# Designing a minibinder against a Gigaspora rosea peptidase domain

An aspartate stands out in this binding site, an acidic side chain among mostly nonpolar patches. It belongs to the target, an aspartic peptidase domain-containing protein from Gigaspora rosea.

Target sequence: MDNGAPTLISTLINQKKINPIFSFHFQHYYDFDDQGTFTLGGVDKSKLKGKITFNSVIPTPILNAIAFWLINLDDASVDGKPLSFSGKSAIIDTGTSIMIIPPNDAKAIHDKIPDSEFDSQSELYIIPCDTTAIVSLKFGGVDYKIPARDLILSPISGTQCLSSIIPGEFFGPNLWIVGQTFIKNVYSVFDVKNQKVGFAHSK

Starting binder sequence: EEEAEQFLFLYEMFREFLRSLFASFKNPSSNKEELSLFLNKFKRLYKHHSHHNPKLSKLFRKMLKFFSRIYRFFERRRRR

Folding the sequences together gives this model.
């Protein structure tokens, strides 16, 4: 996302070549390759359902500046049951394949996933490969589902799989890095002019 | 400004290494020498760009710990 596209998009916007907006739709292929559709200058309504809900980008706390697509995260839930998080924020990062979230938050999620295990040496979570758990993230008052199949990063052995929600605290205890685990299940819109990130349910 | 640019550079390197790490786990023919070379490159770039900035040093150390834990987890799995 940040490695070249913003510079090119900024140049085209400055030259009045495109509207200052771009959007992503990922296909439902479950590997690490980016297989989605990237739309410059607009929104492809054929790829979304319902309305786009926008969230204001906020400054990155450690930098006191806007450096990432960082938005407020209202809450998360597992199988429709809210975890009651507060004060959380999320970098929406199309270039990161997984979710990396504070250890306490990762524990709260995995405590609600049946038969999850914590490997203390690696600080990774192991979940059943056939899990039916659905983790949802709430942005702008709307819940967006991560299907059970997207909680699986990699097989380990037998019926044990590595969770794609990985504990890590790079920017303090309240900042999530929300990558393709989440993004491939929504239509996302990045509004450069108004500094907003929008989500809609994907078709 | 320049500090934000250095943070974004380090974050982009982090993303590159993550992509390489997980790609190697999907390909059974990948070897640990390739992963070690990527880790050493990450360490060298840290020494070049961030040894004089405490915020970058702290972030880099967190990233190294993160990579080391994941790498060792998969290394143990391969030896079995």
């Amino acid at each position: 996302m940040d490695n070249g596209a913003p510079t090119l998009i900024s140049t085209l916007i400055n030259q009045k070549k495109i509207n200052p907006i771009f959007s992503f739709h990922f296909q439902h292929y479950y590997d690490f390759d980016d297989q989605g559709t990237f739309t410059l200058g607009g929104v492809d309504k054929s790829k979304l359902k319902g309305k786009i809900t926008f969230n204001s980008v906020i400054p990155t706390p450690i930098l006191n500046a806007i450096a990432f697509w960082l938005i407020n995260l209202d809450d998360a839930s597992v199988d429709g049951k809210p975890l009651s998080f507060s004060g959380k924020s999320a970098i929406i990062d199309t270039g990161t394949s997984i979710m990396i979230i504070p250890p306490n938050d990762a524990k709260a999620i995995h405590d609600k996933i049946p038969d999850s295990e914590f490997d203390s040496q690696s600080e990774l979570y192991i979940i059943p490969c056939d899990t039916t758990a659905i983790v949802s993230l709430k942005f702008g008052g709307v819940d967006y589902k991560i299907p059970a199949r997207d909680l699986i990063l990699s097989p380990i052995s037998g019926t044990q799989c590595l969770s794609s929600i990985i504990p890590g605290e790079f920017f303090g205890p309240n900042l999530w890095i929300v990558g393709q685990t989440f993004i491939k299940n929504v239509y996302s819109v990045f509004d450069v002019k108004n500094q907003k990130v929008g989500f809609a349910h994907s078709k | 400004e320049e500090e934000a640019e250095q943070f974004l550079f380090l974050y982009e390197m982090f993303r590159e290494f993550l992509r390489s790490l997980f790609a190697s786990f999907k390909n059974p023919s990948s070897n640990k020498e390739e992963l070690s070379l990527f880790l050493n490159k990450f360490k060298r770039l840290y020494k070049h760009h961030s040894h004089h900035n405490p915020k970058l040093s702290k972030l880099f150390r967190k990233m190294l710990k993160f990579f080391s834990r994941i790498y060792r987890f998969f290394e143990r799995r391969r030896r079995r």

The 80-residue binder meets the target with its first and third helices, the first reaching that aspartate, Asp93. Each design makes replacements in the template, the best binder so far, and is compared with it. All structures and outcomes here are computed predictions, with nothing measured in a lab.

## Lys55 to Gln

Does binder position 55, in the third helix, need its charge?

Result: Predicted affinity is about the same. Lysine rests against target Ile62, while neutral glutamine only grazes it, suggesting that this contact contributes little. The template stays.

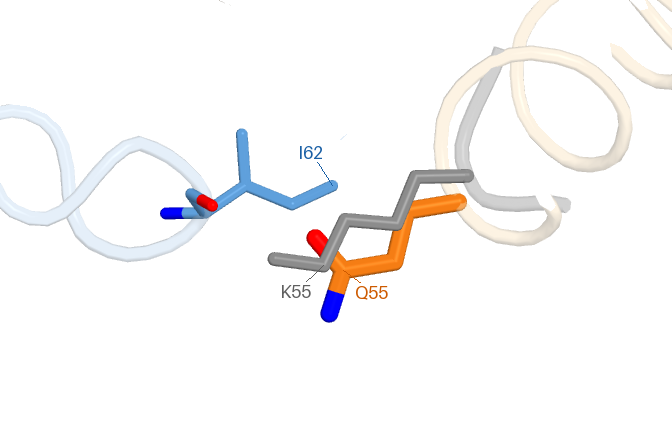
Lys55 to Gln beside target Ile62, with the old side chain gray, the new one orange and the target blue. Throughout, dashed lines are the polar contacts of just the one model drawn; only those that persist from model to model count as bonds in the text.

## Arg15 to Glu, Arg19 to His, Lys62 to Leu

What happens when three basic binder residues are replaced together?

Result: Predicted affinity holds steady, so the template is kept. Glu15 trades a salt bridge to target Asp93 for a like-charge encounter. His19 and Leu62 lose hydrogen bonds to the target backbone at Gly95 and Glu169, respectively. New packing elsewhere, including binder Tyr11 against target Ile177, may compensate.

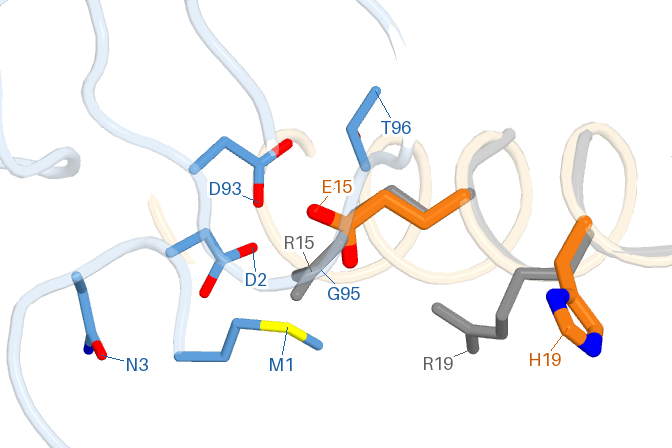
Arg15 to Glu and Arg19 to His near target Asp93 and Gly95.

## Glu12 to Gln, Lys55 to Phe, Leu59 to Ile

How does the binder respond to two fewer charges and a reshaped nonpolar side chain?

Result: Predicted affinity is lower, and the design is dropped. Gln12 reaches target Asn3 and Phe55 adds target Leu63, but Ile59 loses target Phe170 while keeping Phe171. No single replacement can be blamed.

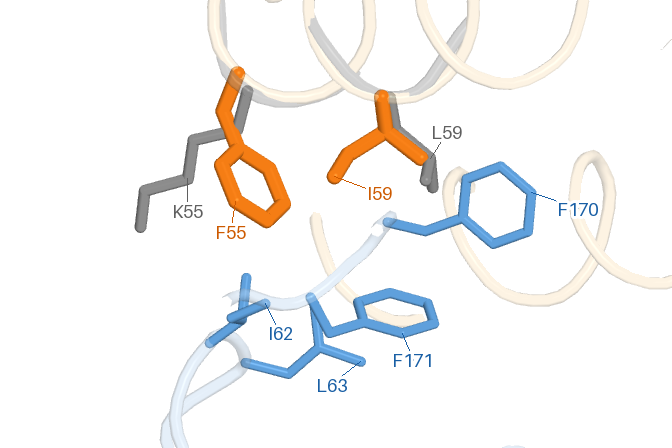
Leu59 to Ile and Lys55 to Phe with target Ile62, Leu63, Phe170 and Phe171.

## Leu8 to Tyr, Leu18 to Lys, Phe73 to Tyr

Do two tyrosines and a lysine suit this interface?

Result: This design has much lower predicted affinity and is discarded. Lys18 forms a salt bridge with target Asp93, but the binder shifts and its Tyr11 loses that aspartate. Tyr8 leaves target Ala67 and Phe68, and Tyr73 leaves target Asp119 and Ile156. Together, these losses may outweigh the new charge pair.

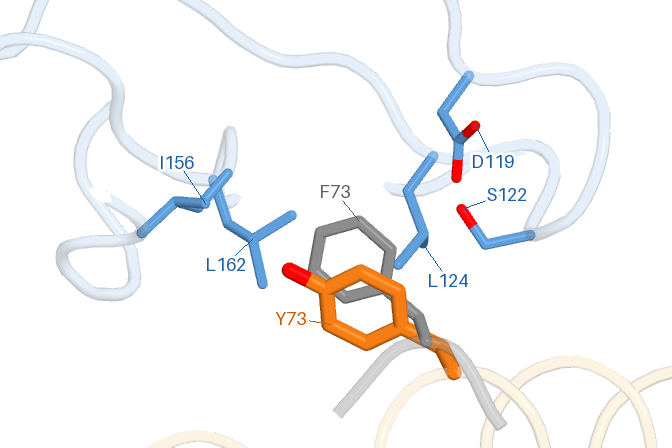
Phe73 to Tyr among target Asp119, Leu124, Ile156 and Leu162.

## Lys55 to Glu

What does reversing the charge at binder position 55 do?

Result: Predicted affinity barely moves, and lysine stays. Glutamate lies against target Ile62 as lysine does, so charge seems unimportant here.

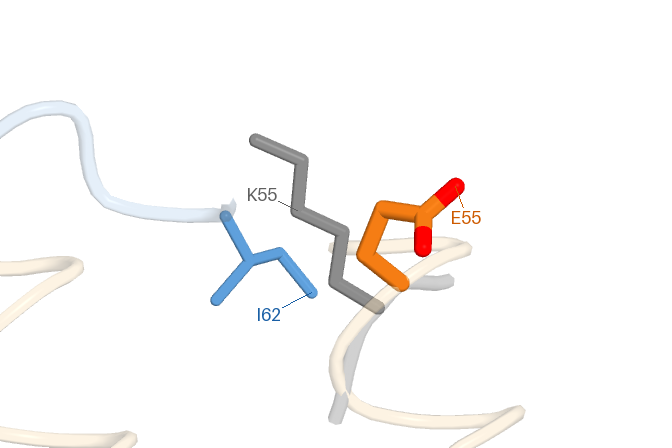
Lys55 to Glu next to target Ile62.

## Ala4 to Val

Does a larger, branched side chain near the start of the first helix matter?

Result: Predicted affinity is higher, and this design becomes the template. Alanine only brushes target Leu63, whereas valine settles against Ala67 in the same loop. Its two extra carbons probably improve the nonpolar fit, despite some packing lost elsewhere.

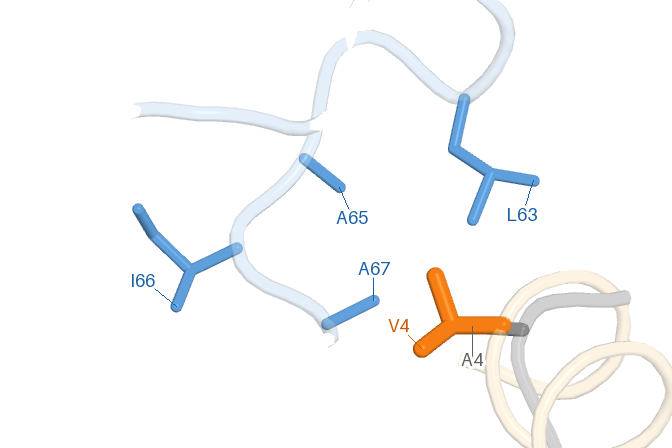
Ala4 to Val beside target Leu63 and Ala67.

## Tyr11 to Asn

Can a small polar residue stand in for this first-helix tyrosine?

Result: Predicted affinity is far lower, so tyrosine stays. It touches target Phe68, Asp93 and Ile177 and hydrogen-bonds to the aspartate. Asparagine keeps only Phe68, probably because it is too short to span these partners.

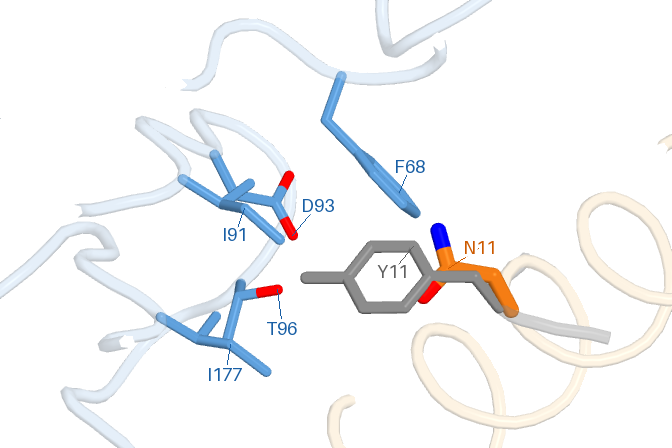
Tyr11 to Asn with target Phe68, Asp93 and Ile177.

## Glu3 to Tyr, Leu8 to Ile, Arg15 to Asp

How do these three first-helix replacements fare together?

Result: They give much lower predicted affinity and are dropped. Tyr3 still touches target Leu63, but Ile8 loses target Phe68. Asp15 hydrogen-bonds to target Thr96 while replacing the salt bridge to target Asp93 with a like charge. Repulsion alone is a doubtful explanation, since Glu15 is tolerated in an earlier combination.

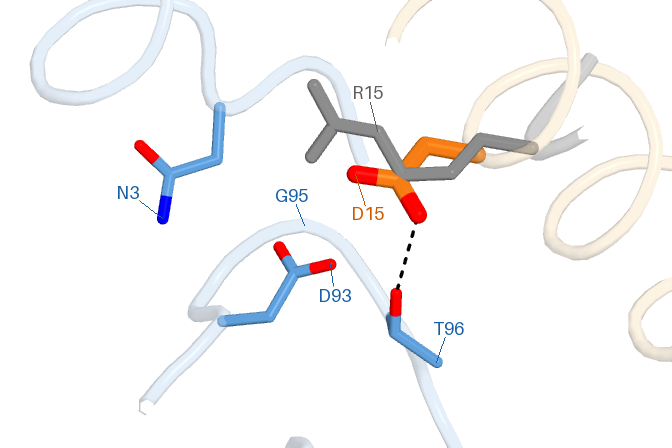
Arg15 to Asp near target Asp93, Gly95 and Thr96.

## Glu12 to Leu

What if binder position 12, at the edge of the interface, becomes nonpolar?

Result: Predicted affinity is essentially unchanged, as is the template. Glutamate skims target Asn3 and leucine skims target Asp2, so neither appears to bury much surface.

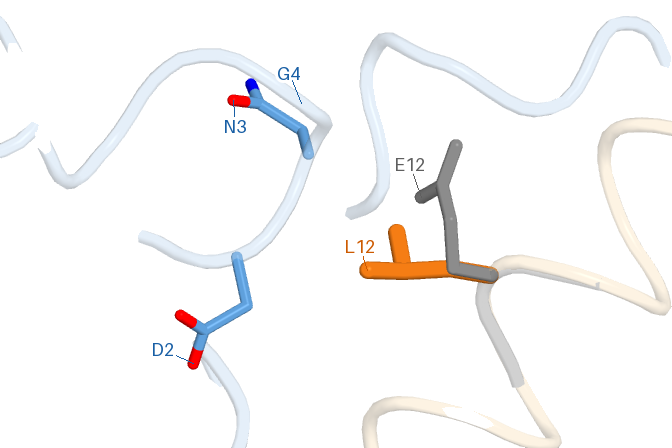
Glu12 to Leu beside target Asp2 and Asn3.

## Arg19 to Trp, Leu59 to Ile, Phe73 to Met

What comes of adding an aromatic residue to the first helix while reshaping the third?

Result: Predicted affinity ends up far lower, and the template stands. Trp19 keeps the hydrogen bond to target Gly95 and adds target Ser97 and Gln180. However, Ile59 loses target Phe170, and Met73 loses target Ile156 and Leu162. Poorer third-helix packing is a plausible cause, though no replacement is isolated.

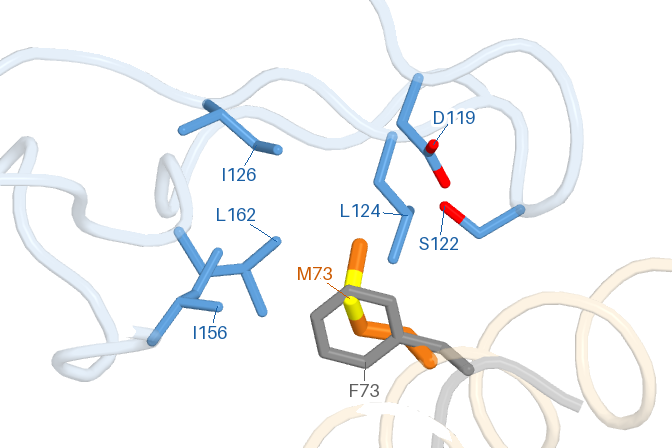
Phe73 to Met among target Leu124, Ile156 and Leu162.

## Lys62 to Ile

Does target Phe170 prefer a fully nonpolar neighbor?

Result: Predicted affinity stays level, and binder Lys62 remains. Both side chains lean on the ring, suggesting that the carbon chain of lysine already supplies enough nonpolar surface.

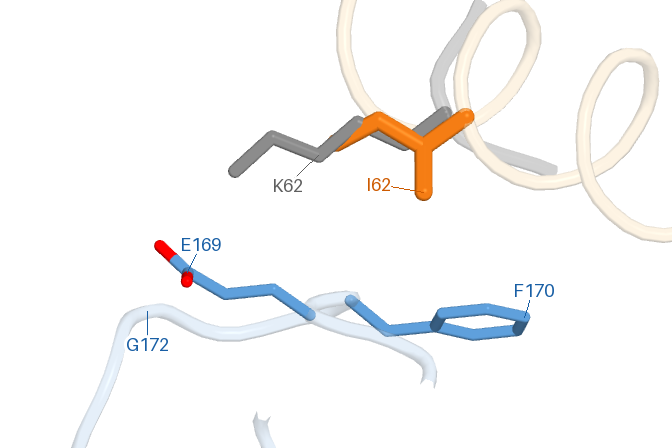
Lys62 to Ile beside target Glu169 and Phe170.

## Tyr11 to Arg

How does a positive charge fare in the binder position facing target Asp93?

Result: Predicted affinity is much lower, and tyrosine is retained. Arginine forms no salt bridge in the model, keeping target Phe68 but losing Asp93 and Ile177. With the asparagine result, this suggests that the site favors a rigid ring holding a hydroxyl in place.

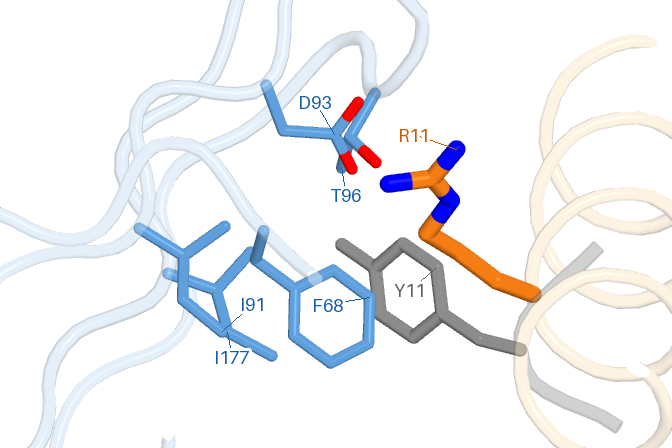
Tyr11 to Arg with target Phe68, Asp93 and Ile177.

## Leu18 to Gln

Can hydrogen bonds substitute for nonpolar packing in the first helix?

Result: Predicted affinity is similar, so leucine stays. Glutamine gives up target Ile98, touches Thr96 and hydrogen-bonds to the target backbone at Gly95 and Ser97. The exchange appears roughly even.

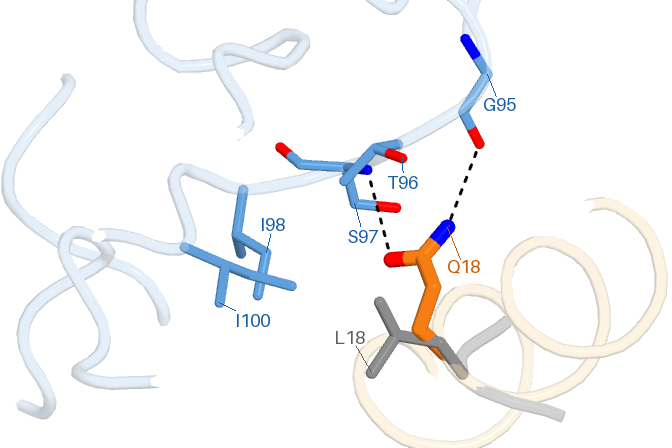
Leu18 to Gln near target Gly95, Thr96, Ser97 and Ile98.

## Phe7 to Leu, Leu59 to Pro, Lys62 to Arg

What happens when a proline enters the third helix alongside two milder replacements?

Result: There is little change in predicted affinity, and the template is kept. Leu7 adds target Phe68, and Arg62 gains a salt bridge to target Glu169. These gains may offset Pro59, which loses target Phe170 and is generally a poor helix former.

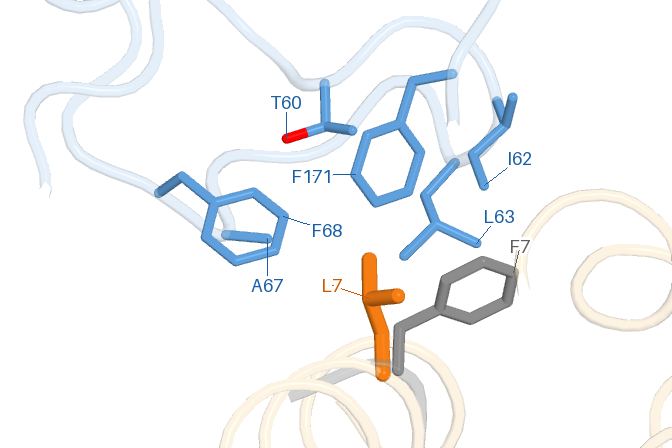
Phe7 to Leu among target Leu63, Phe68 and Phe171.

## Val4 to Leu

Is there room for another carbon at binder position 4?

Result: Predicted affinity is lower with leucine, so valine stays. Steady contact with target Ala67 gives way to glancing contacts with Leu63 and Ala67, and binder Leu8 also loses that alanine. Shape seems to matter more than bulk.

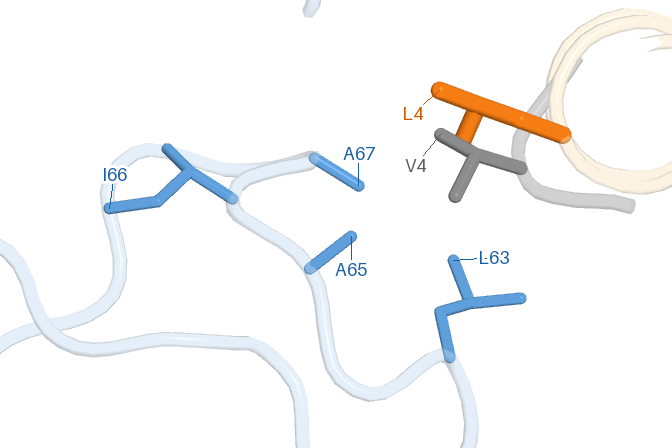
Val4 to Leu beside target Leu63 and Ala67.

## Val4 to Asn

What about a polar side chain of roughly valine's size?

Result: Asparagine lowers predicted affinity and is not kept. It touches target Leu63 instead of Ala67, while binder Tyr11 and Arg15 lose packing against target Asp93. An amide probably suits this nonpolar loop less well.

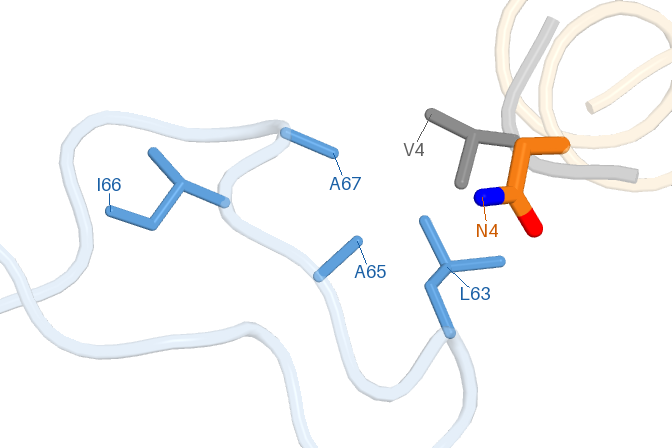
Val4 to Asn beside target Leu63 and Ala67.

## Phe7 to Leu, Pro28 to Gly, Lys41 to Glu

How does Leu7 fare alongside replacements in a binder loop and the second helix?

Result: Predicted affinity is higher, and all three enter the template. Leu7 keeps target Leu63 and Phe171 and adds Phe68. Positions 28 and 41 have no lasting contact with the target before or after, so contacts cannot explain any part they play. Leu7 may help, but it is never tested alone.

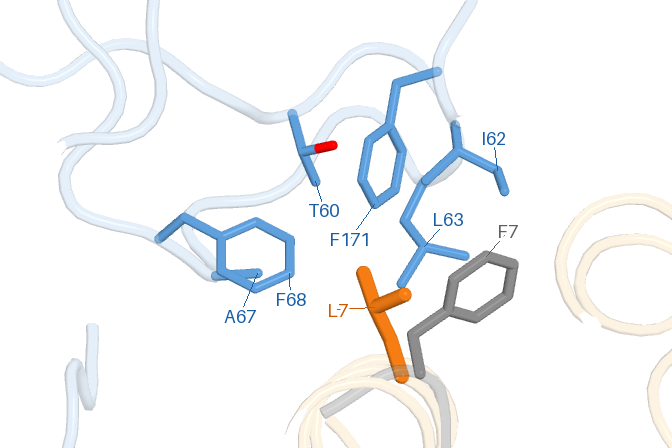
Phe7 to Leu with target Leu63, Phe68 and Phe171.

## What this target wants from a binder

The best design overall carries Ala4 to Val, Phe7 to Leu, Pro28 to Gly and Lys41 to Glu, with higher predicted affinity than the starting binder.

Final sequence: EEEVEQLLFLYEMFREFLRSLFASFKNGSSNKEELSLFLNEFKRLYKHHSHHNPKLSKLFRKMLKFFSRIYRFFERRRRR

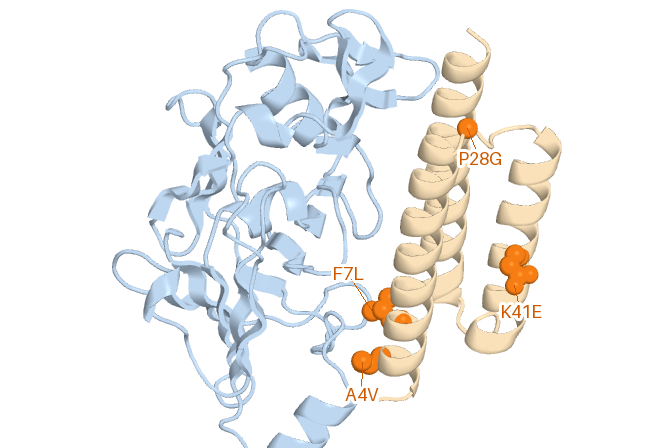
The final complex, with the target pale blue, the binder pale orange and side chains that differ from the start as orange spheres.

On the binder's first helix, the predictions favor tyrosine at 11, with its ring against target Phe68 and Ile177 and a hydrogen bond to Asp93. They also favor compact, nonpolar valine at 4 against target Ala67. Binder Leu7 and Leu8 cover the same target loop.

On the third helix, the modelled interface is largely nonpolar. Binder Leu59, Met63 and Phe66 surround target Phe170, while binder Phe73 meets target Leu124, Ile156 and Leu162. Keeping these is reasonable, though none is tested alone. Binder positions 12, 18, 55 and 62 tolerate the single replacements tried.

The predictions disfavor asparagine or arginine at 11 and leucine or asparagine at 4. Less directly, they argue against replacing Leu8 or Phe73, or placing isoleucine at 59, since every combination that does so has lower predicted affinity.